# A helical minibinder for carnitinyl-CoA dehydratase

The binder covers a surface of carnitinyl-CoA dehydratase from Cytophagales that is made mostly of loops, with nonpolar side chains set among several arginines and lysines. Two helices of the 63-residue binder lie against it.

Target: MRFYTRNDISEFGNIRFLNIKAMVDGPVFRITLNRPEKRNAFTPAMACEITFALAYAHYTSDIRCVILNAVGPVFCAGADLDAFHNPGAYPGNPAIPAPAAPITLGVAFAELHKPCIAQVEGPVFAGGFLLIGGATFVVSSREVTFSLPEVKRGIWPMQVMASLVKIMPLRKVLEFAITGRVYSAEEALEMGLITHISTREDIVNEVEKLAAIICENAPYAIQAGMEALYQLSDIPERDRHAYLKDQLDKILKSEDSVEGILAFREKRKPVWKGR

Starting binder: MSIVQELKEILQELAEMEIDVMELINFVPSDSEEGKIYDAEMDILFKIRRKISDLKYEVKENS

Here is the predicted structure of the unmutated complex.
Amino acid sequence: MRFYTRNDISEFGNIRFLNIKAMVDGPVFRITLNRPEKRNAFTPAMACEITFALAYAHYTSDIRCVILNAVGPVFCAGADLDAFHNPGAYPGNPAIPAPAAPITLGVAFAELHKPCIAQVEGPVFAGGFLLIGGATFVVSSREVTFSLPEVKRGIWPMQVMASLVKIMPLRKVLEFAITGRVYSAEEALEMGLITHISTREDIVNEVEKLAAIICENAPYAIQAGMEALYQLSDIPERDRHAYLKDQLDKILKSEDSVEGILAFREKRKPVWKGR
Amino acid sequence: MSIVQELKEILQELAEMEIDVMELINFVPSDSEEGKIYDAEMDILFKIRRKISDLKYEVKENS
Repeated sequence: MRFYTRNDISEFGNIRFLNIKAMVDGPVFRITLNRPEKRNAFTPAMACEITFALAYAHYTSDIRCVILNAVGPVFCAGADLDAFHNPGAYPGNPAIPAPAAPITLGVAFAELHKPCIAQVEGPVFAGGFLLIGGATFVVSSREVTFSLPEVKRGIWPMQVMASLVKIMPLRKVLEFAITGRVYSAEEALEMGLITHISTREDIVNEVEKLAAIICENAPYAIQAGMEALYQLSDIPERDRHAYLKDQLDKILKSEDSVEGILAFREKRKPVWKGR
Repeated sequence: MSIVQELKEILQELAEMEIDVMELINFVPSDSEEGKIYDAEMDILFKIRRKISDLKYEVKENS
């Protein structure tokens, strides 16, 4: 994680977050967007808090899954333009260390290297796709809408493109950005923008079930696999199989791979150590 | 045009109004009188769209 080190996140237990909630619940880490009066539009300070929480999850071996949700009727309206143009009026969180580089939310999510479930119960606009475009799973209630309306204002949603091209076909990314129109949850599912549709009544239970499935599997193998997949784009195509073989060889030396084979032979549930 | 298709078109129009109000909010201070009016408009639009969405699914299930 390029924005924070392992030493930076040692202060996590003493942090009072201003714009999010962050809660450890066994192997699950919950990040809740908490600026509902501003439709969860993120300020520089809020982006910093989200990134710090993601870094905490990244470095904490007991955390196996992140759930991202939001308070209020909107999931995220994108960047708070007033805050970015008038930063003096929007104070940061002094308890959080300064990041090692300017925060880019898309990179923060990409470098988590753990499963992340976005629980989406309200609309997502514009820069909000930096959040859910970086999630591993996006579970939406069926009435939610999705839009990338920047072209209606004469601009292009530049940074979200880096996230969206990894999760949906290029033609669908272009359709989404060029039309600027509103998409239903059903349309979002068909284009690959989201992974699951639920109802308002069932969504919490469905997200908890998915998180439980994730948390029952080998956390070291998942993190190493997700990291290897992230690095793969920097590996020349002819070298990719050799690179992946080397990454597998490292996993096969892990305590968890030994435990997984032993537990299978003994007909018992494995006890994962994350190493 | 079917009732379900008409409801889909209404939902589309409401969602586009939500985008327009969201944009207007970005151009005013959050604690201004204009900002409070836009917040109230957002709340009304979301509530109406949610009710129309629920109606669409009821009609679809009964057709």

Nothing here is measured: all structures and binding effects are computational predictions. Each candidate carries replacements in the binder and is compared with the baseline, the best design up to that point.

1. What happens with lysine in place of Ala15 and phenylalanine in place of Tyr57? Ala15 rests against the target's Val182, and Tyr57 against its Arg142. The predicted effect is strongly negative, and the pair is dropped. No reliable bound arrangement emerges. Lysine may be too long for the space beside Val182, though the lost tyrosine hydroxyl could also matter.

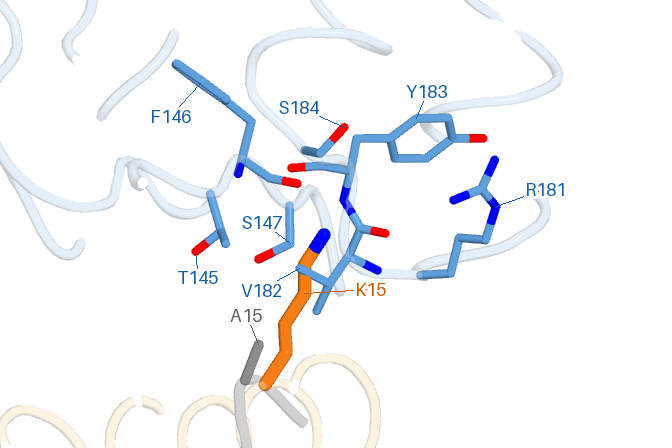
Lysine in place of Ala15, overlaid on the baseline's pose near target Thr145, Ser147 and Val182, with the old side chain gray, the new one orange and target residues blue. Only one of the repeated predictions is pictured each time, with dashes for its possible hydrogen bonds; the text goes by what most predictions agree on, which may be fewer bonds.

2. How does the binder fare with leucine in place of Phe46 and tryptophan in place of Tyr57? These positions lie against target Pro73 and Arg142, respectively. The pair is computed to be favorable and enters the baseline. Leu46 touches both Pro73 and Pro123 of the target, while Trp57 spans its Arg142 and Glu186. Leucine may fit the prolines better, and the broad indole can cover the aliphatic stems of charged residues. Either could supply the gain.

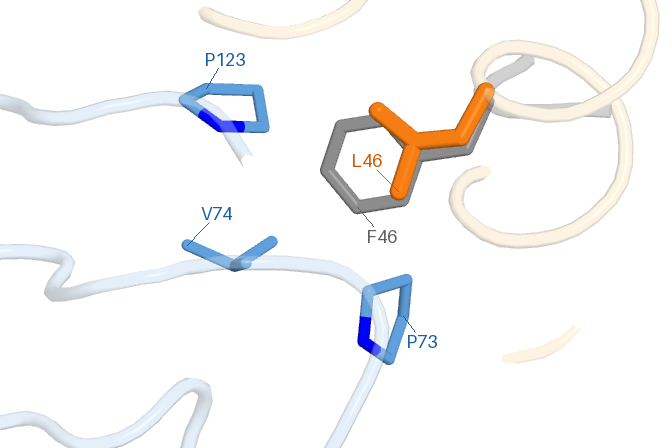
Leucine in place of Phe46, with target Pro73, Val74 and Pro123.

3. What follows from leucine in place of Ala15 and asparagine in place of Glu16? Both original residues touch target Val182, and Glu16 also forms a salt bridge with target Lys152. This candidate is expected to reduce affinity sharply and is set aside. Its placement on the target is uncertain. Crowding at position 15 is again plausible, but a charge is removed at the same time.

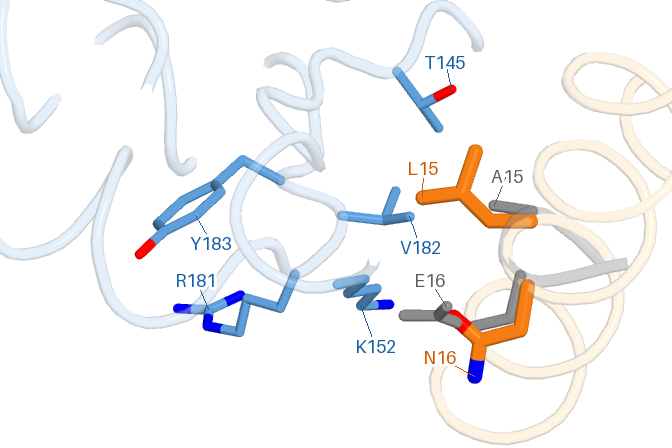
Leucine in place of Ala15 and asparagine in place of Glu16, overlaid on the baseline's pose near target Lys152 and Val182.

4. What about leucine in place of Ala15 together with methionine in place of Lys56? Ala15 meets target Val182, while Lys56 pairs with target Glu186. The combination is predicted to be very harmful, so the baseline stands. Again the model cannot settle on a complex. Each candidate that enlarges Ala15 has this result despite a different accompanying replacement, which suggests that the helix sits too close to the target there for a big side chain.

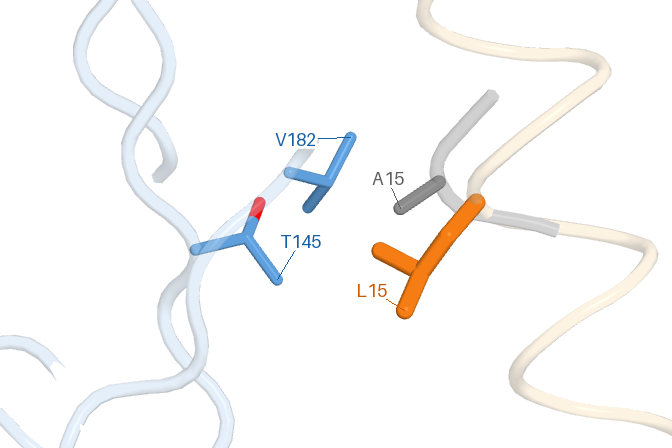
Leucine in place of Ala15, with target Thr145 and Val182.

5. What comes of leucine in place of Met22 and glutamate in place of Ile25? Met22 lies among the target's Arg39, Val74, Ala77 and Phe125, and Ile25 only grazes that arginine. The predicted effect is positive, and both replacements are kept. Leu22 holds the same neighbors except Val74, and Glu25 forms a salt bridge with target Arg39. The binder's Met42 and Asp39 also gain contacts with this arginine. Charge pairing probably helps, as may leucine's lower flexibility.

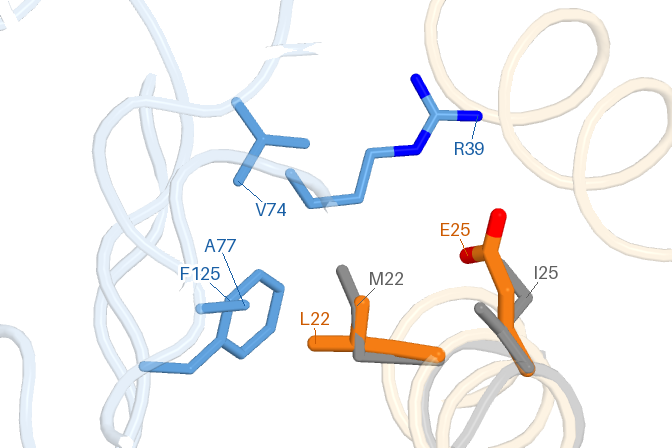
Leucine in place of Met22 and glutamate in place of Ile25, with target Arg39, Val74, Ala77 and Phe125.

6. How do glutamate in place of Asp43 and asparagine in place of Arg49 compare? Asp43 makes a salt bridge with target Arg39. Arg49 donates a hydrogen bond to the backbone of target Glu143 and leans on target Thr145. The result is computed to be unfavorable, and neither is retained. Both new residues merely brush the target. Glutamate keeps the charge but apparently misplaces it, and asparagine is probably too short to reach the backbone.

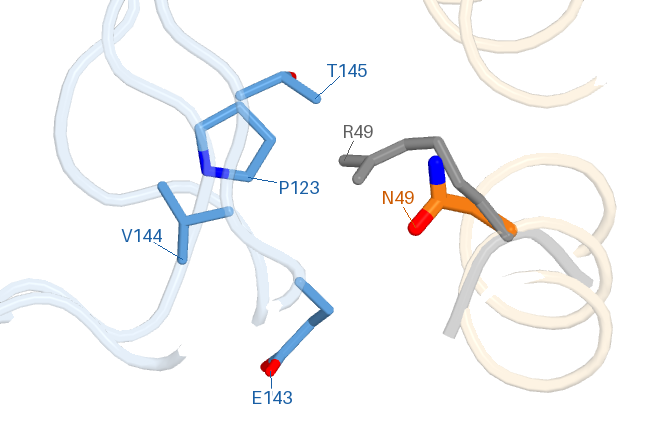
Asparagine in place of Arg49, with target Pro123, Glu143 and Thr145.

7. What is the effect of asparagine in place of Asp54 and aspartate in place of Glu61? These acids pair with target Arg200 and Arg142, respectively. The candidate is expected to reduce affinity and goes no further. Asp61 preserves its salt bridge, but Asn54 has no lasting contact with the target. The missing charge opposite Arg200 is the likelier cause.

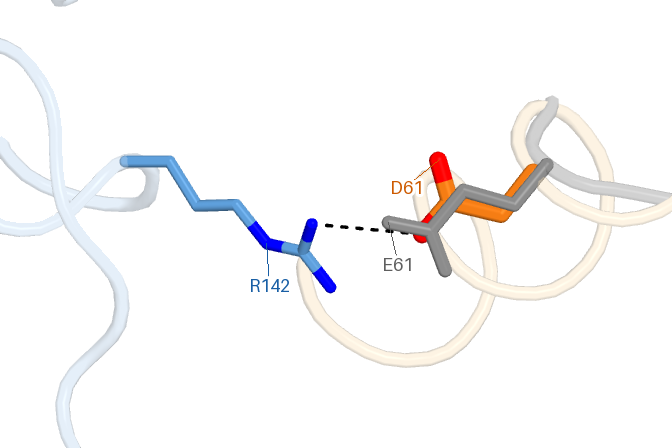
Aspartate in place of Glu61, with target Arg142.

8. What do tyrosine in place of Glu16 and glutamate in place of Asp39 do? Glu16 engages target Lys152 and Val182. The binder's Asp39 holds the target's Arg39 through a salt bridge and a backbone hydrogen bond. The pair is predicted to be harmless but no improvement, leaving the baseline unchanged. Tyr16 lies against target Lys152, Arg181 and Val182 and hydrogen-bonds to the valine's backbone, while Glu39 keeps only the backbone bond. The new contacts may offset the lost salt bridges.

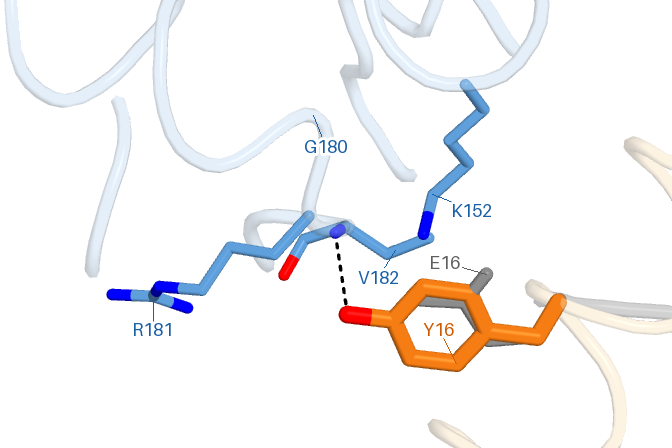
Tyrosine in place of Glu16, with target Lys152, Arg181 and Val182.

9. Where do methionine in place of Gln12 and alanine in place of Glu16 lead? Gln12 skims target Arg181 and Val182, and Glu16 contacts target Lys152 and Val182. Here the predicted effect is negative, and the candidate is discarded. Met12 settles against Val182, but Ala16 hardly reaches it and cannot pair with Lys152. Alanine may give up too much, offering neither a charge nor tyrosine's broad surface.

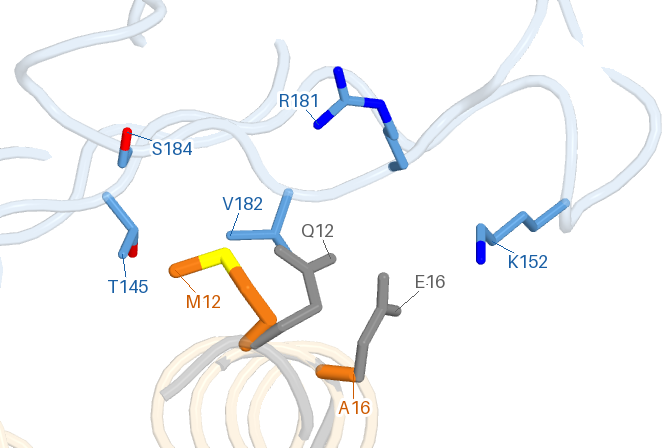
Methionine in place of Gln12 and alanine in place of Glu16, with target Lys152, Arg181 and Val182.

10. How does the design respond to lysine in place of Glu18 and methionine in place of Glu25? Glu18 lightly touches target Pro123 and Thr145, and Glu25 pairs with target Arg39. These replacements are computed to be highly unfavorable and are not kept. No dependable binding position is found. Removing acids and adding a lysine probably suits this basic surface poorly. Earlier baselines bind in the model with nonpolar Ile25, so the lost salt bridge is unlikely to be the whole explanation.

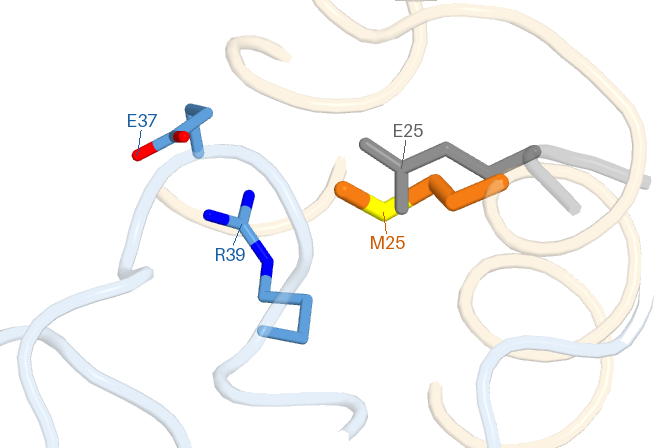
Methionine in place of Glu25, with target Glu37 and Arg39.

11. What results from aspartate in place of Glu16 and valine in place of Ile19? Glu16 reaches target Lys152 and Val182, while Ile19 sits against target Phe125, Pro149 and Val182. The predicted effect is neutral, and the baseline stays. Asp16 retains only faint contact, and Val19 keeps Phe125 and Pro149 but loses Val182. New contacts elsewhere, including binder Phe27 with target Leu81, may compensate for the shorter side chains.

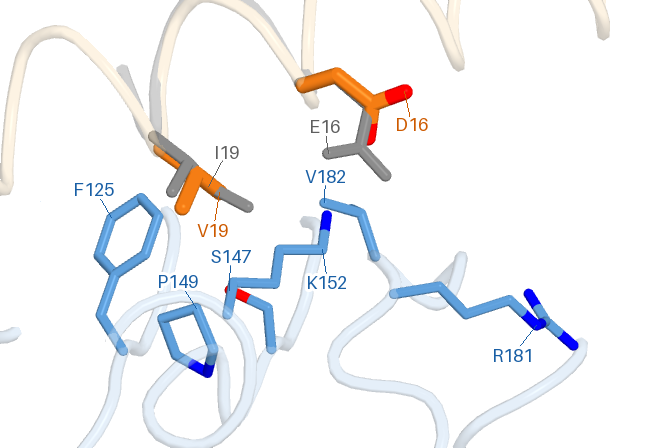
Valine in place of Ile19 and aspartate in place of Glu16, with target Phe125, Pro149, Lys152 and Val182.

12. What about tyrosine in place of Asp43 and glutamine in place of Arg49? Asp43 pairs with target Arg39, and Arg49 contacts target Thr145 and the backbone of target Glu143. The change is predicted to be harmful and is rejected. Tyr43 finds no stable partner, and Gln49 only skims the surface. As in candidate 6, the salt bridge and hydrogen bond disappear together, so their separate importance is unknown.

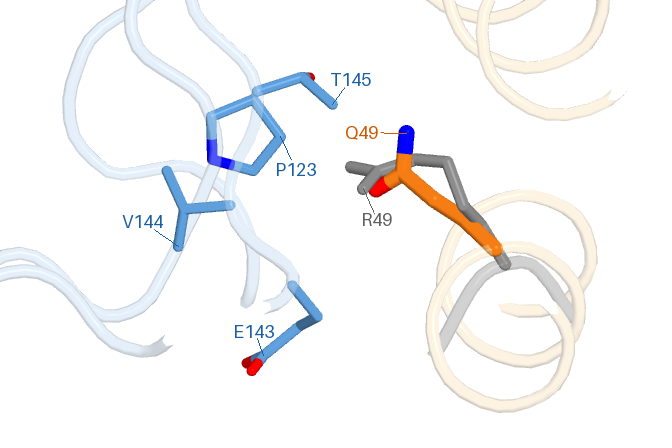
Glutamine in place of Arg49, with target Pro123, Glu143 and Thr145.

13. What happens with lysine in place of Asp39 and isoleucine in place of Arg50? The binder's Asp39 has a salt bridge and a backbone hydrogen bond to the target's Arg39. Arg50 makes glancing contact with target Glu121, Glu143 and Arg200. This pair is expected to enhance affinity and joins the baseline. Lys39 keeps the backbone bond but puts a positive charge near the arginine, and Ile50 touches the target only lightly. Removing a positive charge near Arg200 may help, but the contacts do not clearly explain the gain.

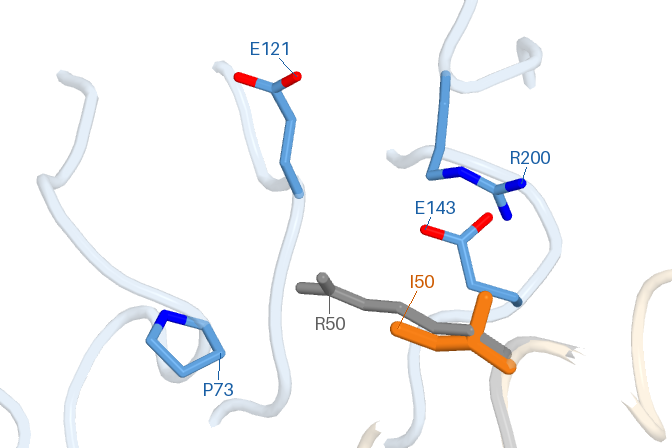
Isoleucine in place of Arg50, with target Glu121, Glu143 and Arg200.

14. How do glycine in place of Ala15 and phenylalanine in place of Asn26 fare? Ala15 rests on target Val182, and Asn26 brushes target Lys38 and Ala77. Together they are predicted to be harmless, without benefit, and are not adopted. Gly15 loses most of its contact, while Phe26 spreads over target Lys38, Arg39, Ala41 and Ala77. The ring may make up for glycine's lost packing and poor helix-forming tendency, or both effects may be small.

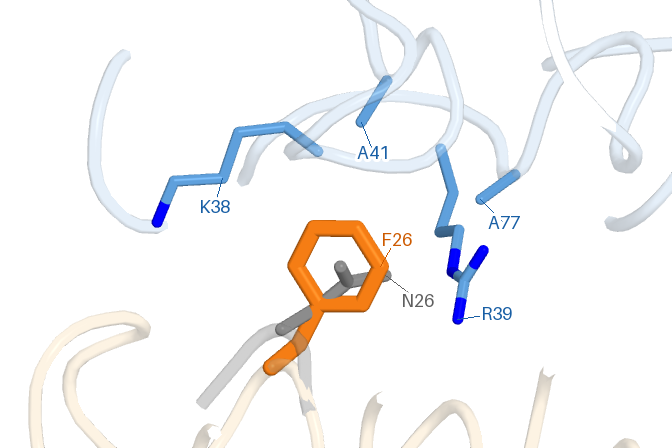
Phenylalanine in place of Asn26, with target Lys38, Arg39, Ala41 and Ala77.

15. What follows from isoleucine in place of Glu23 and leucine in place of Met42? Glu23 lies along target Arg153 and forms a salt bridge with it, while Met42 leans on target Arg39. Affinity is expected to fall steeply, so the baseline holds. Both new residues still touch their arginines, but Arg153 loses its salt bridges to position 23 and to the binder's Asp20. Leaving that charge without partners is the likely cost, although Leu42 may contribute.

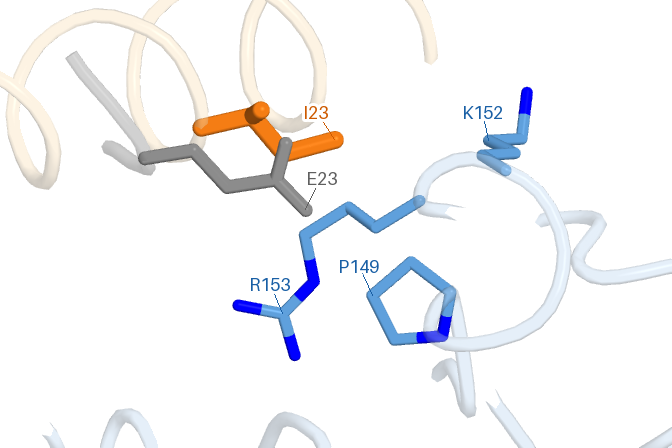
Isoleucine in place of Glu23, with target Pro149, Lys152 and Arg153.

16. What comes of glycine in place of Ala15 and aspartate in place of Glu34? Ala15 touches target Val182, whereas Glu34 has no regular partner on the target. The computed effect is negligible, and the baseline is retained. Asp34 also stays clear of the target, and both Gly15 and the binder's Ile19 loosen their hold on Val182. With no ring added to compensate this time, position 15 appears to tolerate shrinking much better than growth.

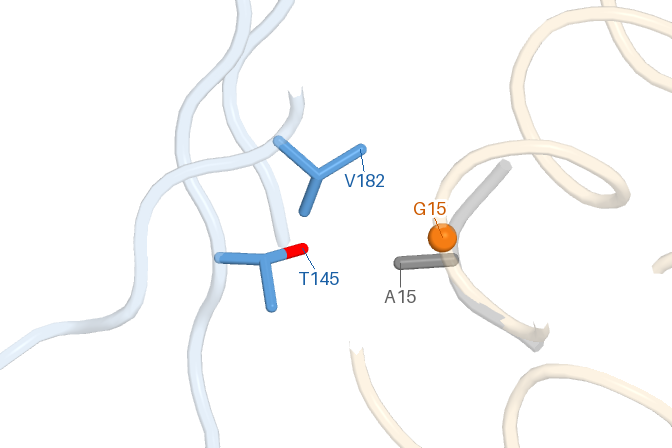
Glycine in place of Ala15, with target Thr145 and Val182.

The best design overall is candidate 13. It carries Leu22, Glu25, Lys39, Leu46, Ile50 and Trp57, has a confidently modelled interface, and is predicted to bind far better than the starting binder.

Final binder: MSIVQELKEILQELAEMEIDVLELENFVPSDSEEGKIYKAEMDILLKIRIKISDLKWEVKENS

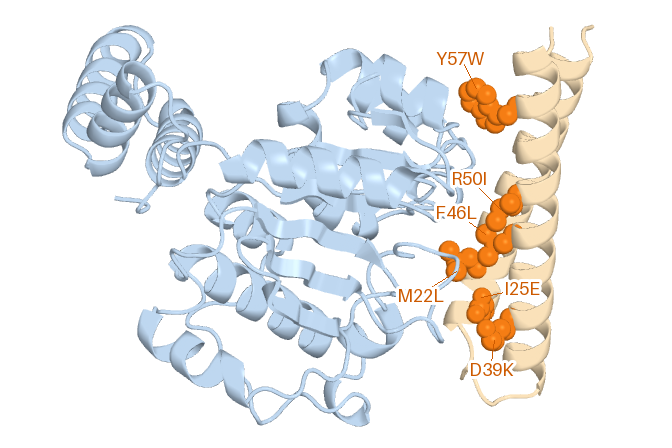
The final complex, with the target pale blue, the binder pale orange and side chains that differ from the start shown as orange spheres.

For this target, the predictions favor nonpolar contacts bordered by acids that meet its arginines, though every replacement is judged as part of a pair. On the binder's first helix, they favor alanine or glycine at 15 beside target Val182, and aliphatic residues at 19 and 22 against target Phe125. Position 16 accepts an acid or tyrosine. Asp20 and Glu23 suit target Arg153, and Glu25 suits target Arg39.

On the second helix, they favor Asp43 toward target Arg39, leucine at 46 against the target's prolines, and Arg49 reaching the backbone of target Glu143. Asp54 answers target Arg200, while Trp57 and an acid at 61 meet target Arg142. Position 39 need not be acidic, since its backbone hydrogen bond persists with each side chain tried. The main things to avoid, by these predictions, are bulk at 15, loss of the acids at 23 or 54, removal of those at 18 and 25 together, and joint replacement of Asp43 and Arg49.